Fitting a nanobody to a DUF5753 domain-containing protein

The chemical problem at this site on the Sphaerisporangium DUF5753 domain-containing protein was its mixed character. Aromatic and aliphatic side chains lay beside acids, bases and exposed backbone, and burying polar groups is costly unless they find new partners. All structures and outcomes here came from a structural model, so they are likely but unverified predictions.

Target sequence: MSRLEKGLRTPQPDQAEILDQVFGLSDKEYFVGLYRRILSNPGGPIWWMDWLEEIEPRATVLRSWDPLLVPGLLQTEGYARYLLSREPRIGPEEVEERTRARLRRRSVLERGDPPLVLALFDEGVLRRRIGTDQEMREQLAFLLEAAERPNVTVQVVNPECVSGLLGTFMIAELPDREPDVVYADSPAQGLVSADPNVVYDVWIRYESIRAWAYPENVSLKMIKDVMDQWT

Starting nanobody: QVQLVESGGGLVQPGGSLRLSCAASGFIFSNSNFSWVRQAPGEGFEWVSSIKSNGMKLDGDSAKGRFTTSRDDAKNTLYLQMSNLQPEDTGVYYCATDRGSPGGPGRESWGQGTQVTVSS

The predicted pose of the binder on its target:
Amino acid sequence: MSRLEKGLRTPQPDQAEILDQVFGLSDKEYFVGLYRRILSNPGGPIWWMDWLEEIEPRATVLRSWDPLLVPGLLQTEGYARYLLSREPRIGPEEVEERTRARLRRRSVLERGDPPLVLALFDEGVLRRRIGTDQEMREQLAFLLEAAERPNVTVQVVNPECVSGLLGTFMIAELPDREPDVVYADSPAQGLVSADPNVVYDVWIRYESIRAWAYPENVSLKMIKDVMDQWT
Amino acid sequence: QVQLVESGGGLVQPGGSLRLSCAASGFIFSNSNFSWVRQAPGEGFEWVSSIKSNGMKLDGDSAKGRFTTSRDDAKNTLYLQMSNLQPEDTGVYYCATDRGSPGGPGRESWGQGTQVTVSS
């Protein structure tokens, strides 16, 4: 175990197969799949750098772009539960566990030295029904409450920003000039990367999207107005 | 109190060059990321370029091959060197930072801008 974790540059393929066998995962090729992703990315995906356990808690700045949904860090319990209950192939017990895990992410905001959180999302997020009207109203009220914190900025992005429609991502800026780390969402498994080329491409897209964001005061008024429409 | 002051704008002929400066005070310059953003008359804002505290430079489509951003941490000054200017580059150019500072449209701090006019 320790040798496998320290041998990150070139993990052995038979070790991945052995791990799949030991955990009864051979027909899924779980560890074999991780091994292939390590080999196919020369800078290496940082799959053992867990975004939730190692990156998010250490960040000094967290930036998000969300084209379809409320940012995960800012989701209410009702909103998150509804989304997770619609995931295929998971049952009610797993829905509850994943809901709790998502809500635990907000503990990053309650640290003694919390990060700056800059959340950008498309205007359509406010009007996309997730759950009941009351659950949407409560979600939008929470966005307004969160934005009262000095470390949290919420901005709505003009829906004419077409370059943002391709997918959700996050950028973590780390202390002491450490390299930035990005998270890119996908329907399968999200990508966590500190590869300079990947980080550069995500930053380019982020800056292009941010130029379409309404000022914060306009964004908060829009959120308030749409919240009042959910009845 | 965070202050950002742009300068170096003016009237220039097509094909000409300008160097914009952004003098910053009231915060730790070397720890901050900076962006250049412009607004043409009657248009929305367009991101031009950025430079991060870790040295990474990012260029928007309008800046590629023509504009170069740089920073001088000793002088607390951000620069935008513009070359081969065209009439579509006309607008107000702002510098902005969003690290550790309230102010500006989304809590980032913006300067008042400097006018660039490209006209024959």
């Amino acid at each position: 175990m320790s040798r496998l974790e320290k041998g990150l540059r070139t993990p052995q393929p038979d070790q991945a197969e052995i791990l799949d066998q030991v955990f009864g995962l051979s027909d899924k090729e779980y560890f074999v799949g991780l091994y292939r992703r390590i080999l196919s990315n020369p800078g290496g995906p940082i799959w053992w750098m867990d975004w939730l356990e190692e990156i998010e808690p250490r960040a000094t700045v967290l930036r998000s772009w969300d084209p379809l949904l409320v940012p995960g860090l800012l989701q209410t319990e009702g909103y998150a539960r509804y989304l997770l209950s619609r995931e295929p192939r998971i049952g009610p017990e797993e829905v509850e566990e994943r809901t709790r895990a998502r809500l635990r992410r907000r503990s990053v905001l309650e640290r003694g030295d919390p990060p700056l959180v800059l959340a950008l999302f498309d205007e359509g997020v406010l009007r996309r029904r997730i759950g009941t009207d009351q659950e949407m109203r409560e979600q939008l009220a929470f966005l307004l409450e969160a934005a009262e914190r000095p470390n949290v900025t919420v901005q709505v992005v003009n829906p004419e920003c077409v370059s943002g429609l391709l997918g959700t991502f996050m950028i973590a800026e780390l202390p002491d000039r450490e390299p930035d780390v990005v998270y890119a969402d996908s329907p399968a498994q999200g990508l966590v990367s500190a590869d300079p080329n990947v980080v550069y491409d995500v930053w380019i897209r982020y800056e292009s999207i941010r130029a379409w964001a309404y000022p914060e005061n306009v964004s908060l008024k829009m959120i308030k107005d749409v919240m009042d429409q959910w009845t | 109190q965070v202050q950002l002051v742009e300068s170096g704008g003016g009237l220039v002929q097509p094909g000409g060059s300008l160097r914009l400066s952004c003098a910053a005070s009231g915060f730790i310059f070397s720890n901050s990321n900076f962006s250049w953003v412009r607004q043409a008359p009657g248009e929305g804002f367009e991101w031009v370029s950025s430079i991060k505290s870790n040295g990474m430079k990012l260029d928007g489509d309008s800046a590629k091959g023509r504009f170069t951003t740089s920073r001088d941490d000793a002088k607390n000054t951000l620069y935008l060197q513009m070359s081969n200017l065209q009439p579509e580059d006309t607008g107000v150019y702002y510098c902005a930072t969003d690290r550790g500072s309230p102010g500006g449209p989304g809590r980032e701090s913006w300067g008042q801008g400097t006018q660039v006019t490209v006209s024959s």

Numbering is sequential along each chain rather than by an antibody scheme, and residues belong to the nanobody unless assigned to the target. Each mutant was made from the incumbent, the best design at that point, and compared with it.

Leucine in place of Lys52 (CDR2) and isoleucine in place of Arg107 (CDR3) gave a large predicted loss. Lys52 had rested against target Trp203, while Arg107 had paired with target Glu216 and hydrogen-bonded to the target backbone at Ala147, Arg149, Pro150 and Val152. No reliable complex emerged. Isoleucine cannot make those polar contacts, though either mutation could have been responsible.

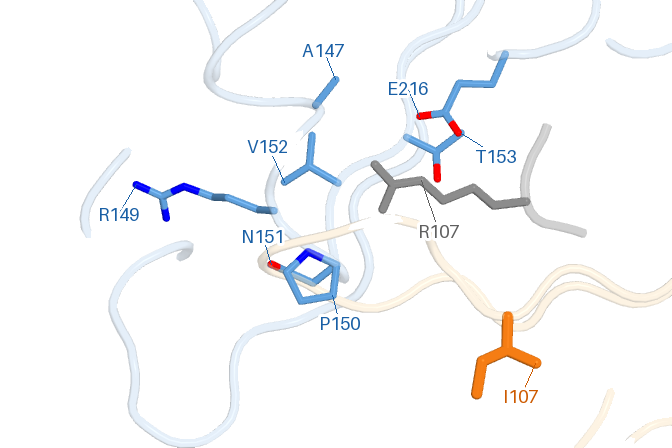
Isoleucine in place of Arg107, overlaid near target Ala147, Pro150, Val152 and Glu216, with the old side chain gray, the new one orange and target residues blue. These views use one predicted model apiece and draw its polar contacts as dashes; the discussion ignores those that don't recur across predictions.

With threonine in place of Ser50 and lysine in place of Leu58 in CDR2, plus leucine in place of Gly106 in CDR3, the nanobody was expected to be a much weaker binder. It could not be placed with confidence. Ser50 and Gly106 had only grazed the target, but Leu58 had nestled against target Tyr200, Trp203 and Ile204, a hydrophobic patch probably ill suited to a charge.

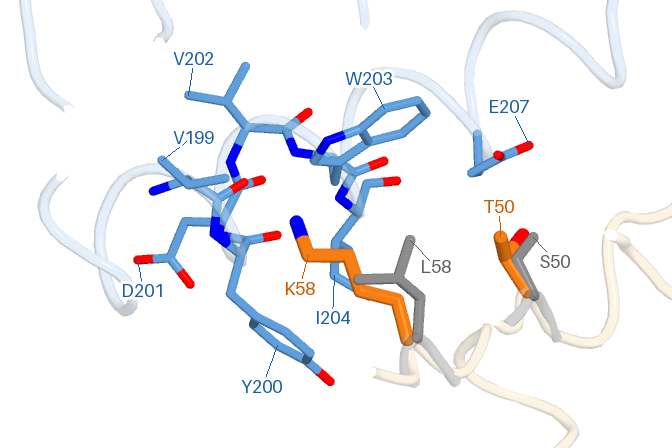
Lysine in place of Leu58 and threonine in place of Ser50, overlaid near target Tyr200, Trp203, Ile204 and Glu207.

Glutamine in place of Pro105 and arginine in place of Glu108, both in CDR3, brought a predicted gain and were kept. Position 105 traded faint contact with target Pro215 and Glu216 for faint contact with target Pro150. Glu108 had lacked a steady partner, and Arg108 sat near the target's similarly charged Arg210. These contacts did not explain the gain.

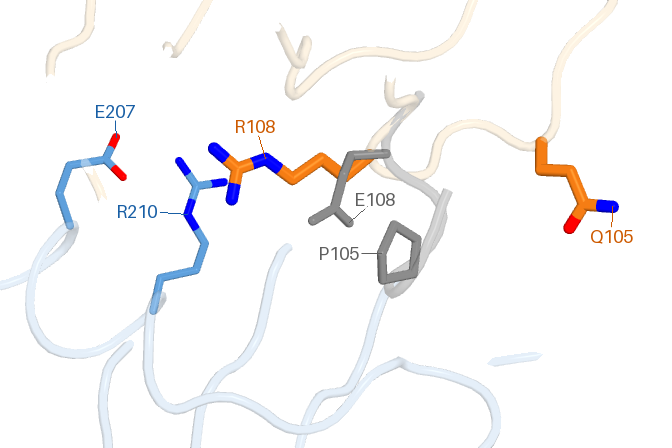
Glutamine in place of Pro105 and arginine in place of Glu108, overlaid near target Glu207 and Arg210.

Glycine in place of Gln105 left predicted binding about level, so glutamine stayed. Both residues merely brushed target Pro150, suggesting that this side chain contributed little.

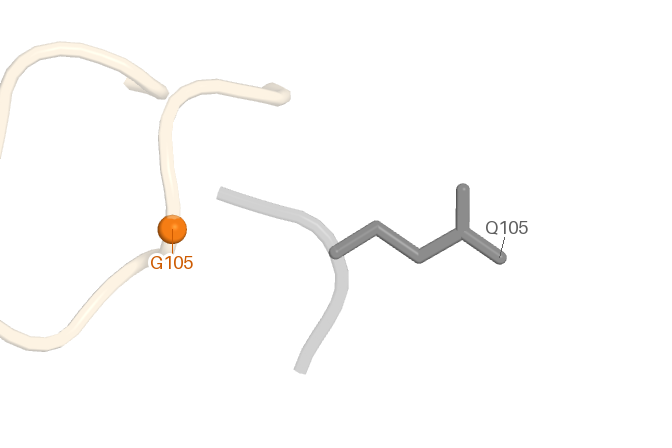
Glycine in place of Gln105, overlaid, with no target residue close enough to draw.

Tyrosine in place of Asn33 (CDR1) produced a predicted gain and a new incumbent. Asparagine had hydrogen-bonded to target Glu173, whereas tyrosine lay against target Trp203 and Glu207 and hydrogen-bonded to the latter. A ring tipped with a hydroxyl plausibly suited this border between greasy and acidic surface, even though Ser50 lost its own bond to that glutamate.

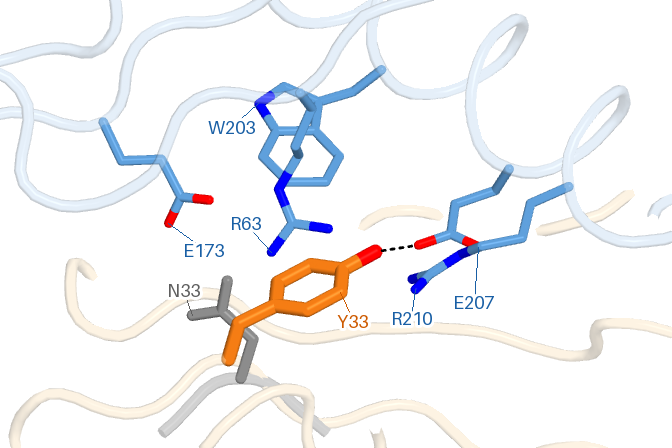
Tyrosine in place of Asn33, beside target Glu173, Trp203 and Glu207.

The mutant with isoleucine in place of Gly106 and tryptophan in place of Arg108 showed a large predicted loss. Tryptophan leaned on target Arg210 as arginine had. However, the glycine's backbone hydrogen bond to the backbone of target Pro150 disappeared, leaving isoleucine skimming target Leu116, and Ser53 lost its backbone bond to target Arg177. Bulk at 106 may have held the loop away.

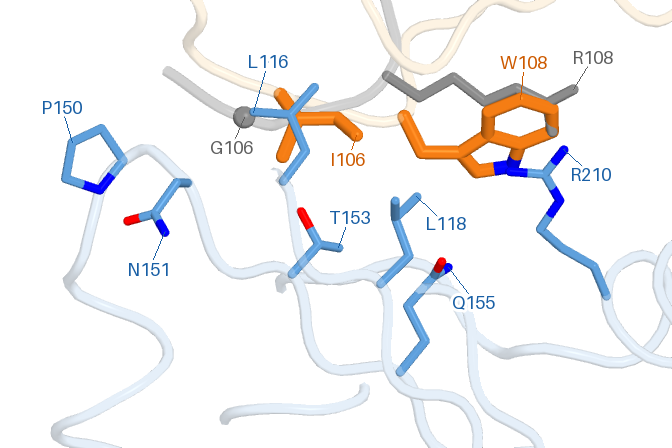
Isoleucine in place of Gly106 and tryptophan in place of Arg108, with target Leu116, Pro150 and Arg210.

Glycine in place of Asp98 (CDR3) was enough by itself for a large predicted loss. The aspartate had formed salt bridges with target Arg63 and Arg210 and touched target Leu118. Without it the model found no dependable arrangement, which suggested that a carboxylate between those arginines anchored the interface.

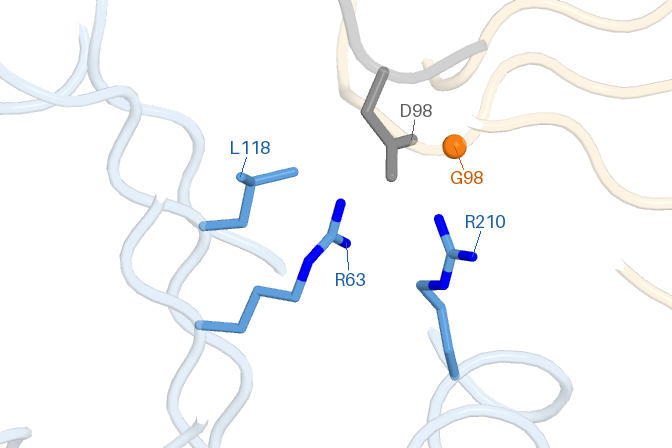
Glycine in place of Asp98, with target Arg63, Leu118 and Arg210.

Next came asparagine in place of Tyr33, proline in place of Leu58 and aspartate in place of Gly104 (CDR3), a mutant expected to be a far weaker binder. Its position on the target was uncertain. Gly104 had scarcely reached target Pro150, but Tyr33 and Leu58 had both covered target Trp203, so lost packing there was a plausible cause.

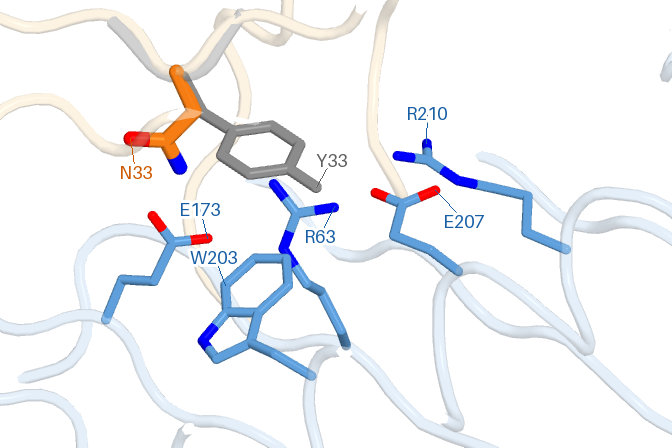
Asparagine in place of Tyr33, overlaid near target Glu173, Trp203 and Glu207.

Lysine in place of Ser50, with tyrosine in place of both Arg99 (CDR3) and Arg107, led to a large predicted loss. The nanobody shifted. Lys50 gained a salt bridge to target Glu207, albeit near the positive target Arg210, and Tyr99 gained packing on target Leu116 and a hydrogen bond to target Glu173. But Tyr107 kept none of the arginine's contacts, and Tyr33 moved from target Glu207 to target Glu173. The new interactions apparently could not repay those surrendered.

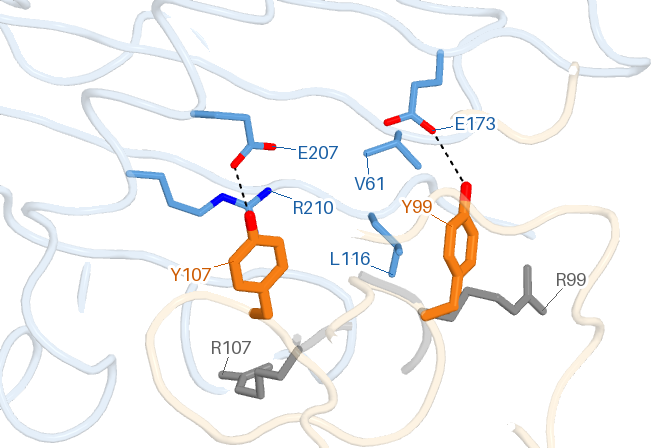
Tyrosine in place of Arg107 and of Arg99, overlaid near target Leu116, Glu173 and Glu207.

Threonine in place of Leu58 and serine in place of Gly106 were expected to make a much weaker binder, and yielded no trustworthy structure. Threonine offers less hydrocarbon to the target's hydrophobic patch, and serine might have disturbed the backbone bond to target Pro150. The two effects could not be separated.

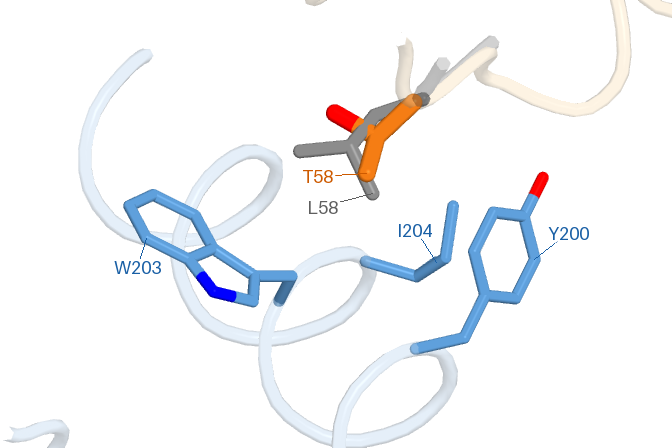
Threonine in place of Leu58, with target Tyr200, Trp203 and Ile204.

For tyrosine in place of Lys52, the predicted loss was large, and no convincing complex was found. In the incumbent, this lysine bridged target Glu173 and Asp180 while lying against target Trp203. Tyrosine could offer packing but no positive charge, which was probably what the two acids needed.

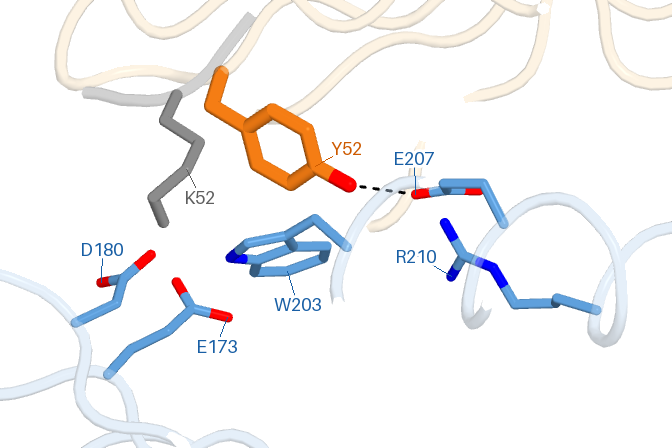
Tyrosine in place of Lys52, with target Glu173, Asp180 and Trp203.

Combining arginine in place of Met56 (CDR2), glutamate in place of Gly104 and tyrosine in place of Arg108 caused a large predicted loss. Position 56 gave up target Trp203 for a glancing contact with target Val199, Glu104 found no partner, and Tyr108 lay against target Gln155 and Arg210. The damage may have been indirect, since Asp98 lost its salt bridge to target Arg210 and Arg107 its packing against target Glu216.

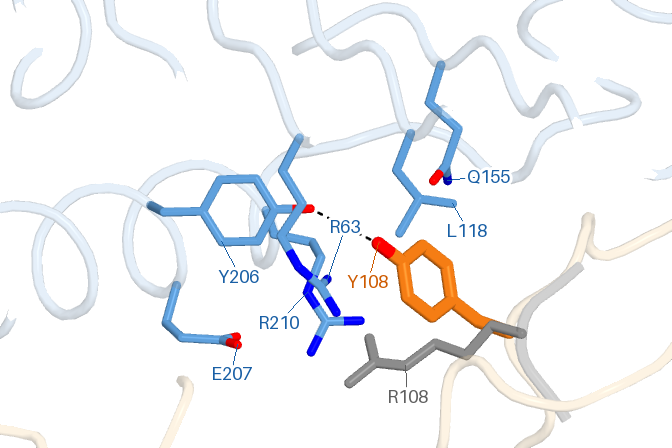
Tyrosine in place of Arg108, with target Gln155, Glu207 and Arg210.

Arginine in place of Met56, phenylalanine in place of Leu58 and leucine in place of Gly100 (CDR3) were expected to make a stronger binder, and all three were carried forward. Phe58 met the rings of target Tyr200 and Trp203 but not target Ile204, Arg56 grazed target Val199, and Leu100 made no steady contact. Elsewhere, Arg108 gained a salt bridge to target Glu207, while Lys52 left target Trp203 and Ser53 lost its bond to target Arg177. Aromatic packing or the new charge pair may have helped, but no single mutation could be credited.

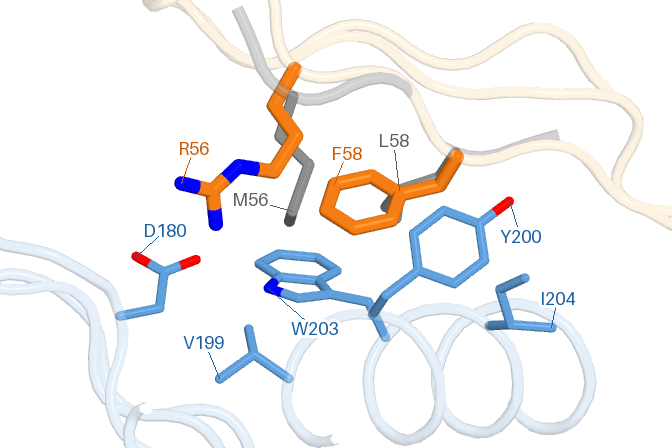
Phenylalanine in place of Leu58 and arginine in place of Met56, with target Val199, Tyr200 and Trp203.

Tryptophan in place of Tyr33 together with lysine in place of Ser50 gave a large predicted loss, with no credible placement. Tryptophan lacks the hydroxyl that had presumably bonded to target Glu207, and lysine may have crowded a spot where serine only just reached that same acid.

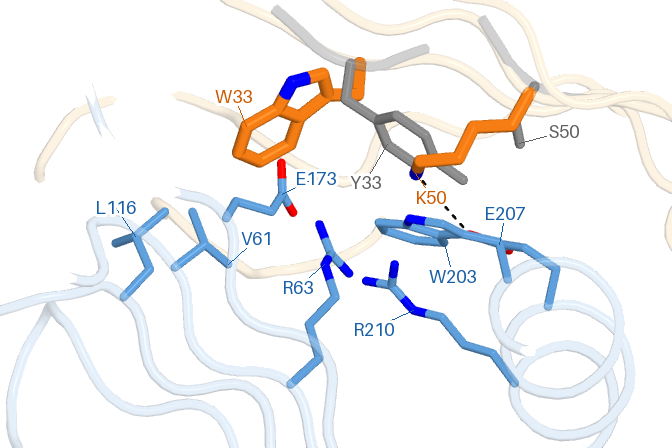
Tryptophan in place of Tyr33 and lysine in place of Ser50, with target Trp203, Glu207 and Arg210.

A mutant carrying leucine in place of Phe58, proline in place of Gly106 and isoleucine in place of Arg107 was expected to be a far weaker binder. Its binding geometry was unresolved. Leucine had served at 58 earlier, so the likelier causes were a stiffened loop and the removal of the arginine's bonds to the target's backbone and Glu216.

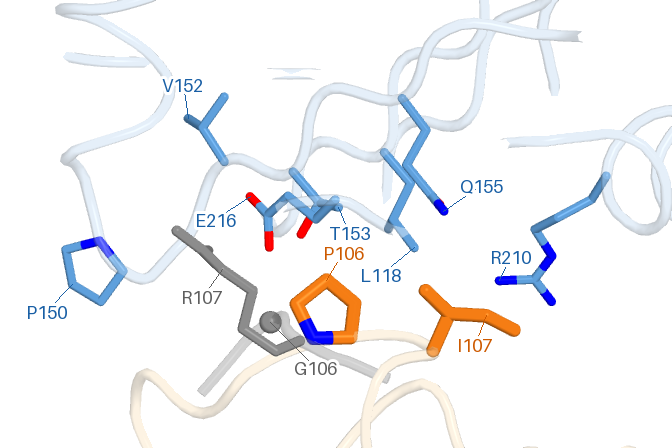
Isoleucine in place of Arg107 and proline in place of Gly106, overlaid near target Pro150, Val152 and Glu216.

Aspartate in place of Ser101 (CDR3) yielded a predicted gain and joined the incumbent. Neither residue steadily touched the target, so the effect was presumably indirect. Asp98 no longer sat close to the like charge of target Glu207, and Arg107 exchanged a hydrogen bond to the backbone of target Ala147 for one to target Thr153.

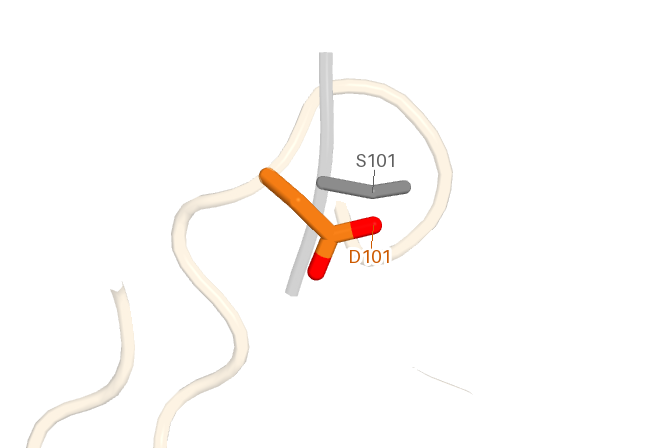
Aspartate in place of Ser101, with no target residue close enough to draw.

Glycine in place of Gln105, on this newer background, made no appreciable predicted difference, and the incumbent stood. Glutamine's packing against target Pro150 gave way to light contacts, and Arg107 lost its bond to target Thr153, so neither interaction seemed essential.

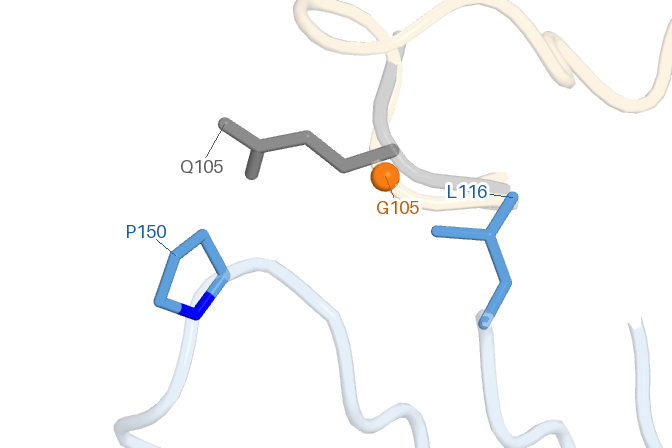
Glycine in place of Gln105, with target Leu116 and Pro150.

The best design overall carried Tyr33, Arg56, Phe58, Leu100, Asp101, Gln105 and Arg108, and was expected to be a much stronger binder than the starting nanobody. In its confidently modelled complex, Arg56 hydrogen-bonded to the backbone of target Pro196, and Leu100 rested on target Val61 and Leu116.

Final sequence: QVQLVESGGGLVQPGGSLRLSCAASGFIFSNSYFSWVRQAPGEGFEWVSSIKSNGRKFDGDSAKGRFTTSRDDAKNTLYLQMSNLQPEDTGVYYCATDRLDPGGQGRRSWGQGTQVTVSS

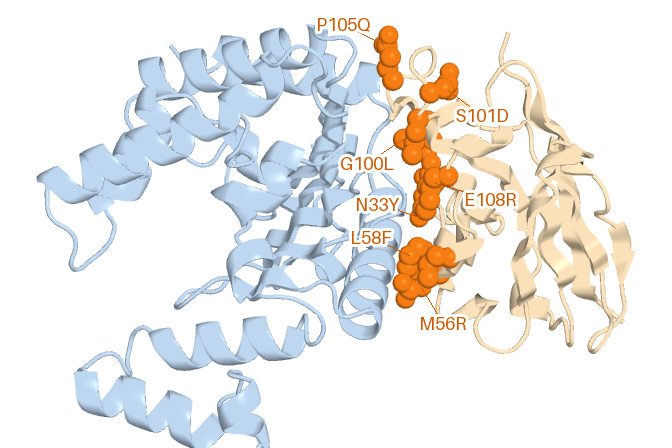
The whole final complex, with the target pale blue, the nanobody pale orange and side chains that differ from the start as orange spheres.

For this target, the predictions favored three charged anchors: aspartate at 98 between target Arg63 and Arg210, lysine at 52 for target Glu173 and Asp180, and arginine at 107 for target Glu216 and the backbone around target Pro150. Single mutations supported the first two, whereas Arg107 was only ever changed alongside other residues. Along the target helix bearing Tyr200, Trp203 and Glu207, they favored tyrosine at 33 and a sizeable hydrophobic residue at 58, with framework Trp47 adding packing. Position 105 accepted glutamine or glycine. The changes to avoid were neutralizing the anchors and, less certainly because they came in combinations, replacing Gly106 or putting lysine at 50, an acid at 104, or a polar residue or proline at 58.